# Side-chain changes in a minibinder against a YkgJ family protein

The target was a bacterial YkgJ family cysteine cluster protein.

Target sequence: MKDNNPKSPKTLKNKYKPSKPCSCEVCVGFCKRPSWWTVEEAGLAIESGYAKRMMLEMAPELTFGVLSPAFKGCEGNFALNTFSKNGCNFFKDNLCELHGTGLQPFECRISHHDRPGMGKKCHADIEKDWNTQSGQSLIMKWGNITGLWVRYQIRNF

Starting binder sequence: MDPFLEIALRDSKLLAAVVKKIESASPEKREEAKKRIREAIKEIGFENLNEEVRRIAREYFDV

The two are predicted to dock like this:
């Protein structure tokens, strides 16, 4: 049972304060790798109509996954390494479409040139948020909405 | 069997992405993941995997 994660969304917000917006070369560079939503944020993103612009990344343990904004080419699908250089599909003209919407991923909001390594710490804590029954239930829902499970003929998710 | 293991063993592009994730993991997580994949391959049967998945399995998982 994974529902008693000590790094719940409320605890994460207390531990990690958002950074000020920045468009410097370093901060823009953070958009080249997946930025992870918390489970709550991903749920809100789905409710907001973004399901087909998300991707599913498998954890190395292969027992859970994480939803994030998709690399261009991975929309509604699994994350594939060959698409990682394409960048986030919400990133355009040095701006994130999700900026100021309340749906910018938590990891993105924490990353900043003045806070080196904070994104990695936040990333690990977000992973624990997803490695819960609530997280995996949301992934099940997302795969149904996008048709991913039908495409891979998965009956037991 | 975990659905992610099942999916990864059906699609060589996904399995290749998984290998890269495993290579980046800590040594302990890496060995646990390899063990789990070997066990899943044994359950499915190596001969029942598609050719590309078999190639990756031989190279990275010692099967």
């Amino acid at each position: 049972m994974k529902d008693n994660n000590p790094k719940s969304p409320k605890t994460l917000k207390n531990k990690y304060k958002p950074s000020k917006p920045c468009s410097c070369e370093v901060c823009v560079g953070f958009c080249k790798r997946p930025s992870w939503w918390t489970v709550e944020e991903a749920g809100l993103a789905i409710e907001s109509g973004y399901a087909k612009r998300m991707m599913l990344e498998m954890a190395p343990e292969l027992t859970f996954g994480v939803l994030s904004p998709a690399f261009k080419g991975c929309e509604g699908n699994f994350a594939l390494n060959t698409f990682s250089k394409n960048g986030c599909n919400f990133f355009k003209d040095n701006l994130c479409e999700l900026h100021g919407t309340g749906l910018q991923p938590f990891e993105c909001r924490i990353s900043h040139h003045d806070r080196p390594g904070m994104g990695k710490k936040c990333h690990a804590d977000i992973e624990k948020d997803w490695n819960t029954q609530s997280g995996q239930s949301l992934i099940m829902k997302w795969g149904n909405i996008t048709g991913l499970w039908v495409r891979y003929q998965i009956r037991n998710f | 069997m975990d659905p992610f293991l099942e999916i990864a063993l059906r699609d060589s592009k996904l399995l290749a992405a998984v290998v890269k994730k495993i290579e980046s993991a800590s040594p302990e997580k890496r060995e646990e993941a390899k063990k789990r994949i070997r066990e899943a391959i044994k359950e499915i049967g190596f001969e029942n995997l598609n050719e590309e998945v078999r190639r990756i399995a031989r190279e990275y998982f010692d099967v």

All structures here were computed, and all binding effects were judged from those models rather than measured.

## The second helix and the target's Glu57

Trial 1 changed the binder's lysine 21 to tryptophan, and predicted binding worsened sharply. Lys21, in the second helix, had formed a salt bridge with the target's Glu57 and lain against its Pro60. With tryptophan, the model found no reliable placement for the binder. A bulky neutral ring cannot pair with a carboxylate, which may explain the loss. The starting design remained the parent.

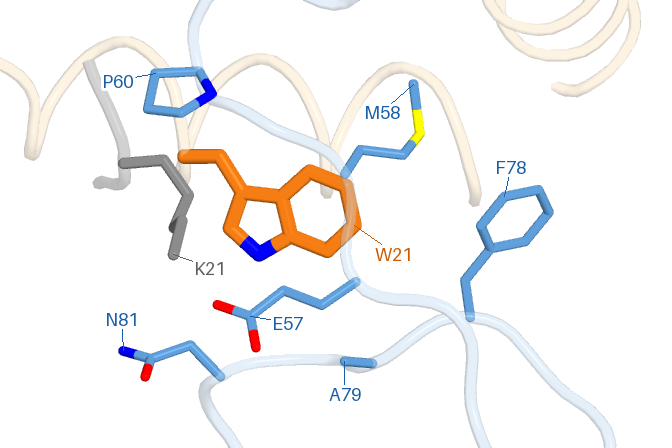
Lysine 21 to tryptophan near the target's Glu57, Met58 and Pro60, with the old side chain gray, the new one orange and target residues blue. Each close-up shows one of several predicted models, with close polar atoms joined by dashes; only those that persist from model to model count as bonds in the text.

## The first helix and its neighbors

In trial 2, isoleucine 7 to valine and lysine 13 to glutamate, swapped into the parent together, boosted predicted binding. In the first helix, Ile7 had touched the target's Met58, Phe78, Tyr152 and Ile154, while the smaller valine kept only Tyr152 and Ile154. In the second helix, Lys13 had only grazed the target's Leu80, whereas glutamate hydrogen-bonded to its Thr82.

Elsewhere, the binder's Phe4 traded the target's Thr63 and Gly65 for Trp149, and the binder's Asp11 lost its hydrogen bond to the target's Tyr152. This trial could not divide the credit between the changes, and both were carried forward.

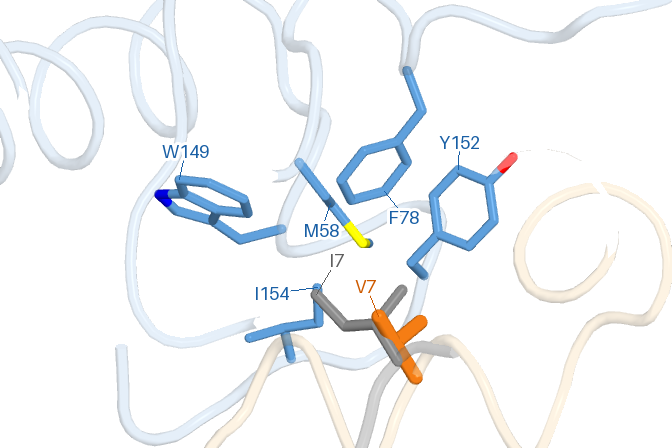
Isoleucine 7 to valine among the target's Met58, Phe78, Trp149, Tyr152 and Ile154.

With that new parent as the baseline, trial 3's arginine 10 to tyrosine and arginine 36 to glutamate greatly lowered predicted affinity. Both arginines had hydrogen-bonded to the target's backbone: Arg10, in the first helix, at Tyr152, and Arg36, in the third, at Glu61. The variant had no dependable binding mode. Losing either bond could have mattered, as could putting an acid beside the target's Glu61. Neither change was kept.

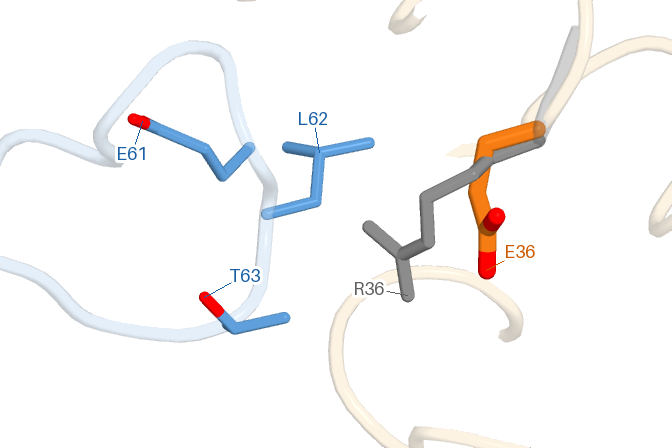
Arginine 36 to glutamate beside the target's Glu61, Leu62 and Thr63, with the variant overlaid on the parent's pose.

Trial 4 took phenylalanine 4 to arginine, and owing to this change the modelled complex strengthened. Phe4 had sat among the target's Leu56, Met58, Leu62, Phe64, Phe78, Trp149 and Phe157. Arginine kept Leu56, Met58 and Trp149, added Met140, and hydrogen-bonded to Gln136 on a target helix. Its long carbon stem probably satisfied the greasy surface while its tip reached a polar partner.

The binder's Pro3 also gained the target's Met140 and Trp149, and the binder's Glu6 reached the target's Ile154. Some contacts farther away were lost, including the salt bridge from the binder's Lys29 to the target's Glu61. This variant became the parent.

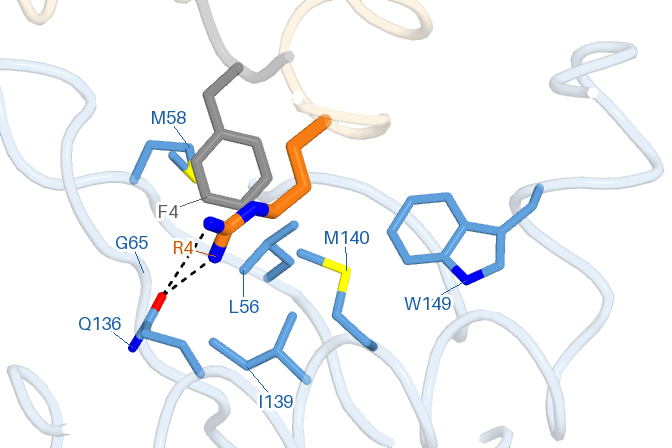
Phenylalanine 4 to arginine near the target's Leu56, Met58, Gln136, Met140 and Trp149.

In trial 5, predicted binding with valine 7 to isoleucine, a return to the original residue, worsened greatly. Val7 had by then settled against the target's Phe78, Trp149, Tyr152 and Ile154, and isoleucine lost Ile154. The binder's Arg10 and Leu14 also slipped off the target's Ile154 and Leu80, respectively, although the binder's Arg4 gained the target's Phe78. One extra carbon apparently disturbed a close fit, so valine stayed.

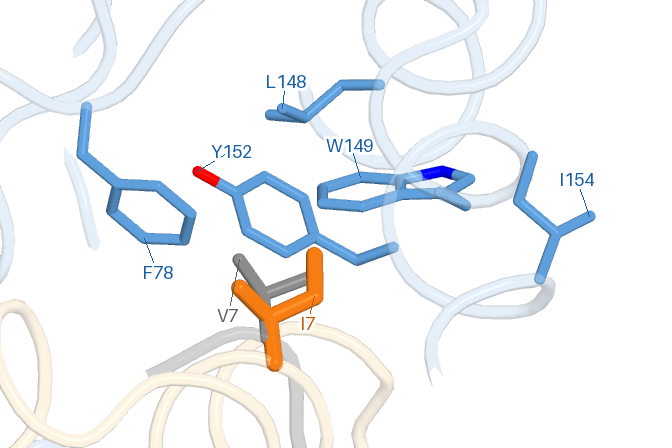
Valine 7 to isoleucine among the target's Phe78, Trp149, Tyr152 and Ile154.

## The third helix and the pocket around position 4

Introduced into the parent in trial 6, alanine 33 to valine and arginine 36 to threonine impaired predicted binding. Ala33 had rested on the target's Glu61 and Leu62. Arg36 had hydrogen-bonded to the backbone of that Glu61 and lain along the target's Leu62 and Thr63. The binder adopted a different pose, in which neither new residue held a steady contact. Threonine may have been too short, or valine too wide, and both were dropped.

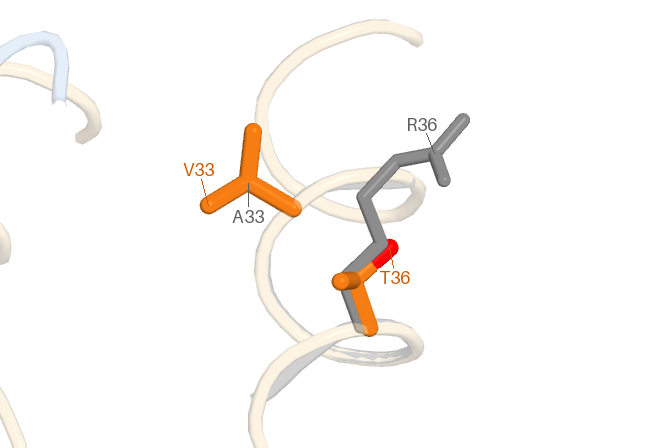
Arginine 36 to threonine and alanine 33 to valine, with the old binder overlaid on the new pose and no target residue close enough to draw.

Against the same parent, trial 7's arginine 4 to isoleucine lowered predicted affinity substantially. Arg4 had combined nonpolar packing with its hydrogen bond to the target's Gln136, and the variant could not be placed with confidence. Isoleucine is hydrophobic, but it presumably lacked the reach, and it has no polar tip.

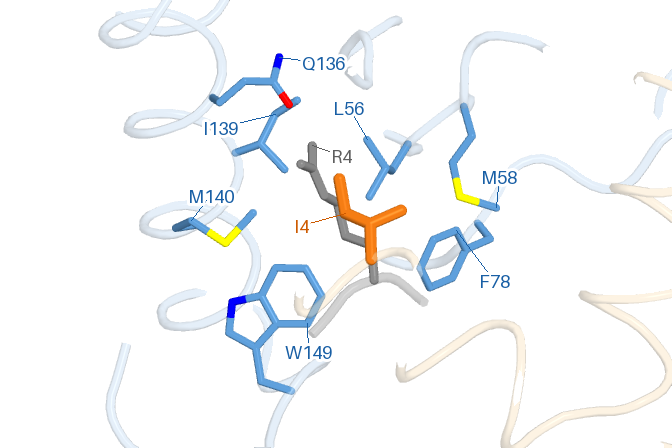
Arginine 4 to isoleucine near the target's Leu56, Met58, Gln136, Met140 and Trp149.

Trial 8 paired arginine 4 to glutamine with alanine 33 to valine, and the modelled complex weakened greatly. No trustworthy pose emerged. Glutamine can hydrogen-bond, but it is shorter than arginine and uncharged, so it may not have spanned the gap to the target's Gln136. Its own effect remained unknown, because the contact between the binder's Ala33 and the target's loop was altered too.

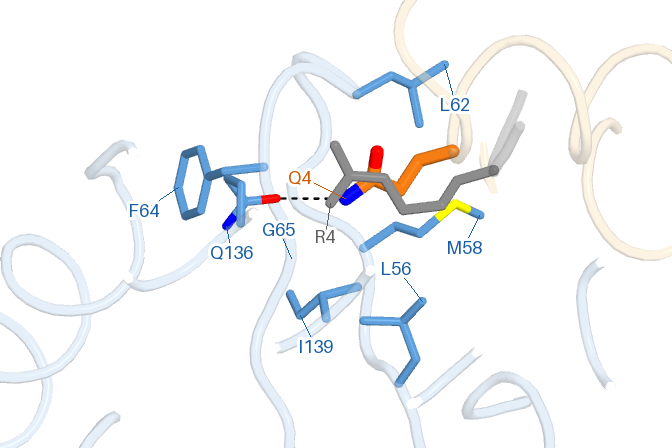
Arginine 4 to glutamine near the target's Leu56, Met58 and Gln136.

Trial 9 tested alanine 33 to valine alone, and predicted binding worsened severely, with no convincing pose. Alanine's methyl group had fitted against the target's Glu61 and Leu62, and a branched side chain probably crowded that loop. This change could therefore have accounted for trial 8 by itself. The contacts did not explain why it cost less alongside threonine 36 in trial 6. The parent stood.

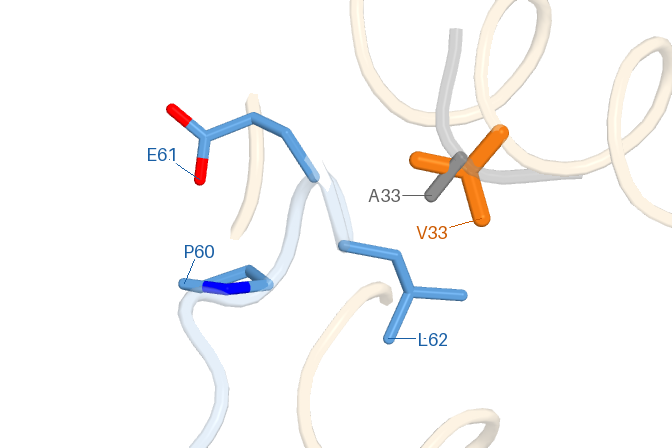
Alanine 33 to valine beside the target's Pro60, Glu61 and Leu62.

## The aromatic patches and the binder's N-terminus

Swapped into the parent in trial 10, leucine 14 to lysine heavily impaired predicted binding. Leu14, in the second helix, had nestled against the target's Phe78, Leu80 and Tyr152. The binder shifted to another pose, where lysine touched the target's Met58 and Pro60 and hydrogen-bonded to the Met58 backbone. The original nonpolar patch seemed a poor home for a charge, and the new contacts did not compensate.

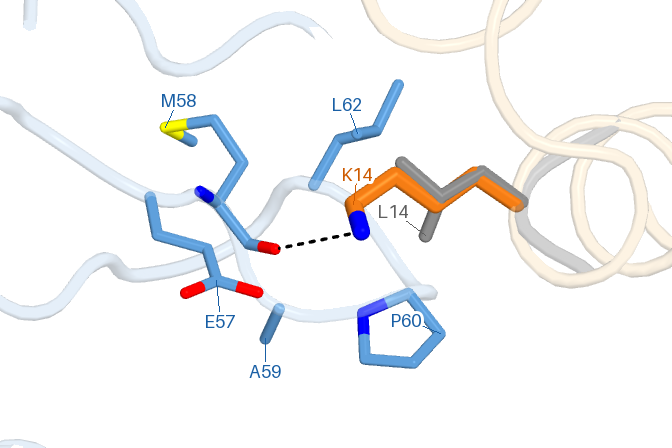
Leucine 14 to lysine near the target's Glu57, Met58 and Pro60, with the old binder overlaid on the new pose.

Relative to the parent, trial 11's proline 3 to isoleucine and valine 7 to isoleucine sharply lowered predicted affinity. Pro3 had lain against the target's Met140, Trp149 and Phe157, with Val7 a turn away sharing that Trp149. The model could not settle on a complex. Since isoleucine 7 had already been costly alone, this said little about position 3.

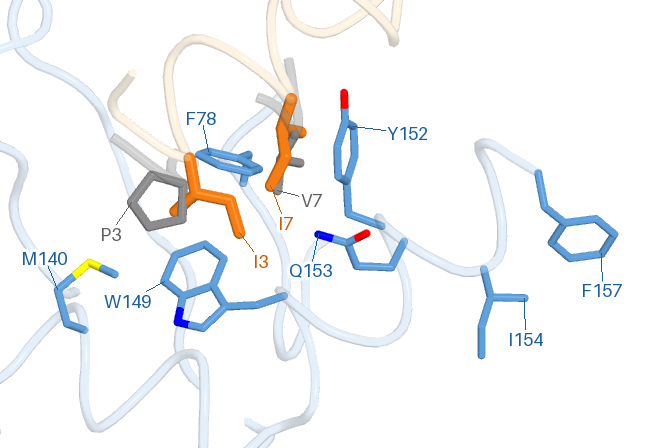
Valine 7 to isoleucine and proline 3 to isoleucine near the target's Phe78, Met140, Trp149, Tyr152 and Phe157.

Trial 12 combined methionine 1 to arginine with proline 3 to valine, and owing to the pair the modelled complex weakened drastically. Its placement became uncertain. Met1 had only brushed the target's Asn156 and Phe157, making Pro3 the likelier, though unproven, source of the loss. Proline suits the start of a helix and stacks well on aromatic rings, advantages that valine would have given up.

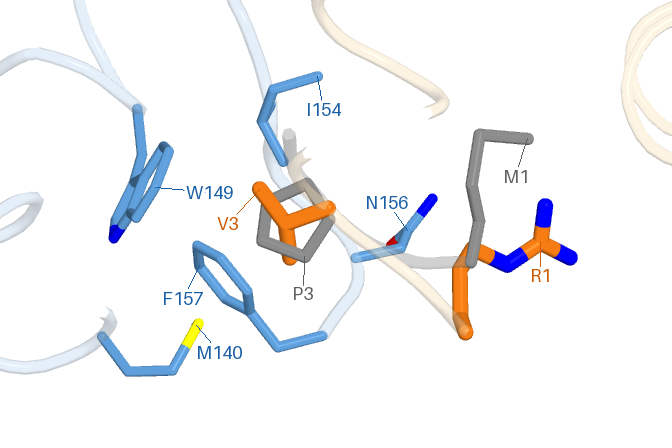
Proline 3 to valine and methionine 1 to arginine near the target's Met140, Trp149, Asn156 and Phe157.

## Contacts along the first and second helices

In trial 13, predicted binding with arginine 4 to leucine and isoleucine 22 to leucine worsened by a wide margin. Leu4 touched the target's Met58 and Phe64, giving up Leu56, Met140, Trp149 and the hydrogen bond to Gln136. In the second helix, Ile22 had skimmed the target's Pro60 and Leu62, and leucine leaned on that Pro60. The binder's Pro3, Ala25 and Ala33 also lost contacts. Removing the arginine looked the likelier cause, given trial 7, and neither change was retained.

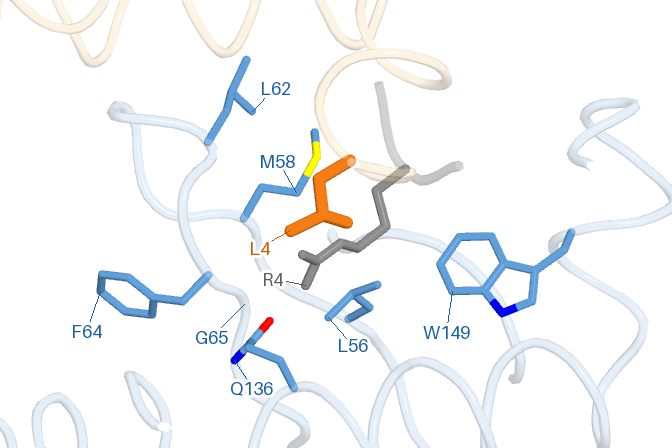
Arginine 4 to leucine near the target's Leu56, Met58, Phe64, Gln136 and Trp149.

Placed in the parent for trial 14, proline 3 to glutamate and isoleucine 22 to leucine severely impaired predicted binding. No credible pose remained. Glutamate put a charge where proline had met the target's nonpolar Met140, Trp149 and Phe157, a plausible mismatch. Leucine 22 was never tested alone, so its share was unclear.

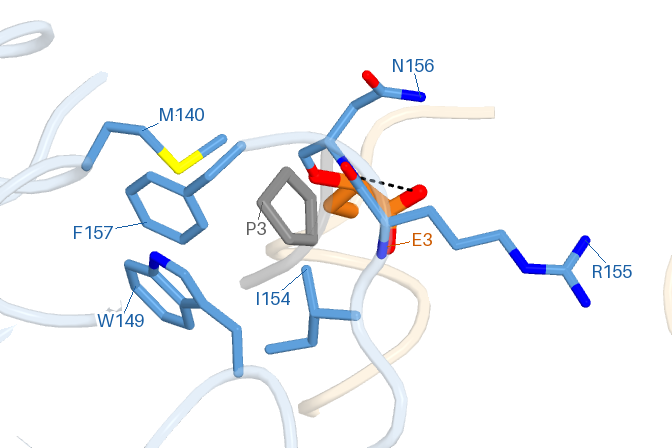
Proline 3 to glutamate near the target's Met140, Trp149 and Phe157.

With the parent as the baseline, trial 15's valine 7 to tryptophan and arginine 10 to threonine greatly lowered predicted affinity, leaving no reliable complex. Tryptophan probably overfilled a site where even isoleucine had fared badly. Threonine was also unlikely to replace Arg10, which had stretched along the target's Tyr152, Gln153 and Ile154 and hydrogen-bonded to the backbone of Tyr152 and Gln153.

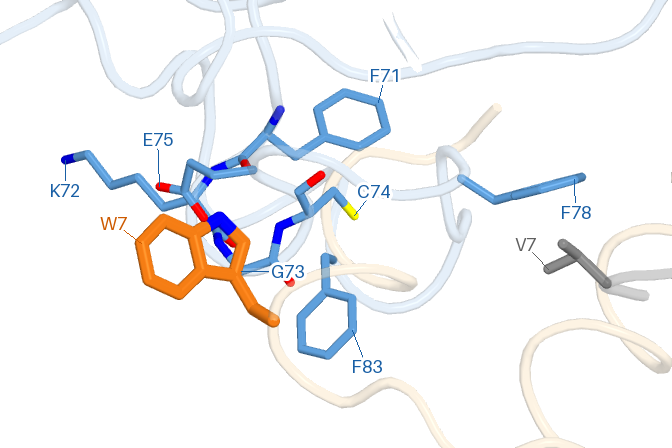
Valine 7 to tryptophan near the target's Phe71, Glu75, Phe78 and Phe83, with the variant overlaid on the parent's pose.

Trial 16 made glutamate 13 to proline and isoleucine 22 to alanine, and the modelled complex weakened sharply, with no well-defined pose. Glu13 had rested against the target's Leu80, while Ile22 had only lightly met the target's Pro60 and Leu62. Proline may have distorted the second helix, or alanine may have removed support within the binder. Both were discarded.

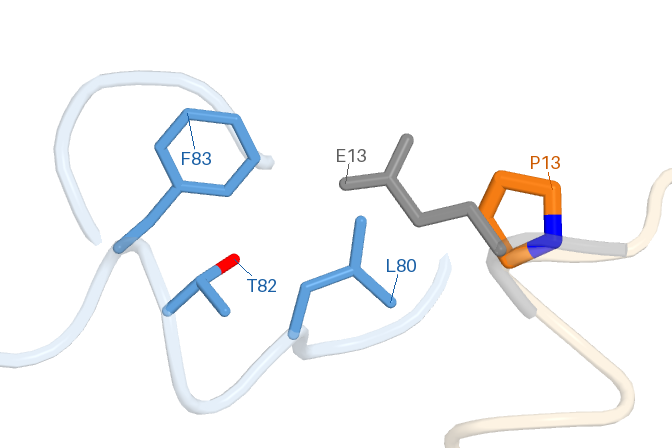
Glutamate 13 to proline near the target's Leu80, Thr82 and Phe83, with the variant overlaid on the parent's pose.

In trial 17, predicted binding with alanine 8 to leucine and isoleucine 22 to threonine improved. Ala8, in the first helix, had made no lasting contact, but leucine reached the target's Phe78. Threonine replaced a glancing touch with a hydrogen bond to the backbone of the target's Pro60.

The binder's Arg4 also gained the target's Phe78, and its Glu32 reached the target's Thr63, while its Arg10 and Leu14 shed some packing. Both new side chains suited their partners, but neither could be credited separately. Both were kept.

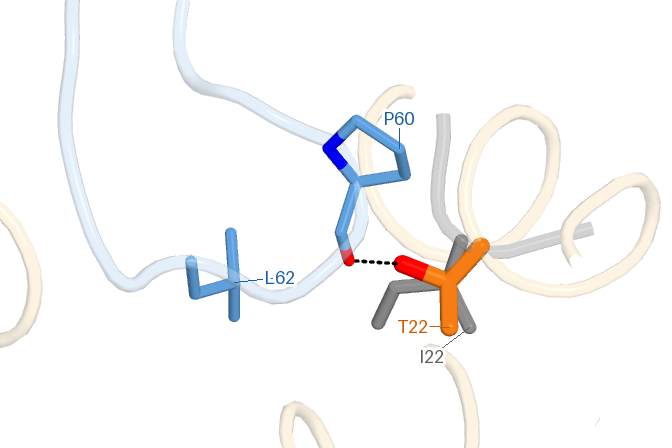
Isoleucine 22 to threonine beside the target's Pro60 and Leu62.

## What this target wants from a binder

The design from trial 17 was the best overall, with a confidently modelled interface and far better predicted binding than the start. It carried Arg4, Val7, Leu8, Glu13 and Thr22.

Final binder sequence: MDPRLEVLLRDSELLAAVVKKTESASPEKREEAKKRIREAIKEIGFENLNEEVRRIAREYFDV

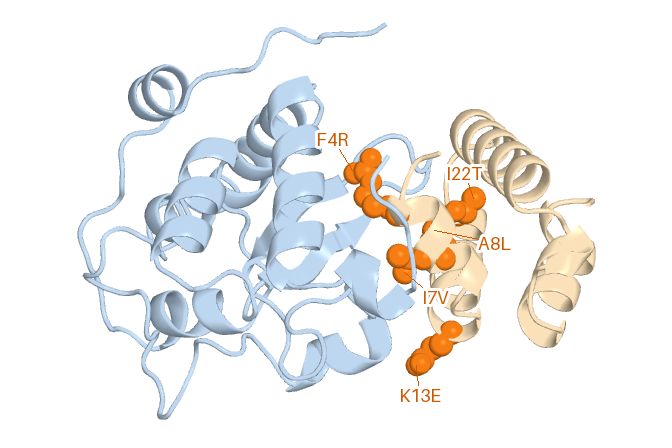
The final complex, with the target pale blue, the binder pale orange and side chains that differ from the start as orange spheres.

The predictions favored a closely fitted first helix. Position 4 wanted arginine, long enough to cross the target's nonpolar pocket and hydrogen-bond to its Gln136. Position 7 wanted the compact valine against the target's Phe78, Trp149, Tyr152 and Ile154. The binder's Pro3, Leu8 and Arg10 supplied aromatic packing and backbone hydrogen bonds, though they were only ever varied alongside other positions.

On the second helix, the predictions favored nonpolar leucine at 14, facing the target's Phe78 and Leu80, and lysine at 21, paired with its Glu57. Threonine at 22, bonded to the backbone of the target's Pro60, belonged to a favorable pair. On the third helix, position 33 wanted the small alanine against the target's Glu61 and Leu62, and no variant replacing the binder's Arg36 improved.

The clearest things to avoid, judging by single changes in these models, were a shorter, purely hydrophobic side chain at 4, extra bulk at 7 or 33, a positive charge at 14, and a large aromatic in place of the lysine at 21.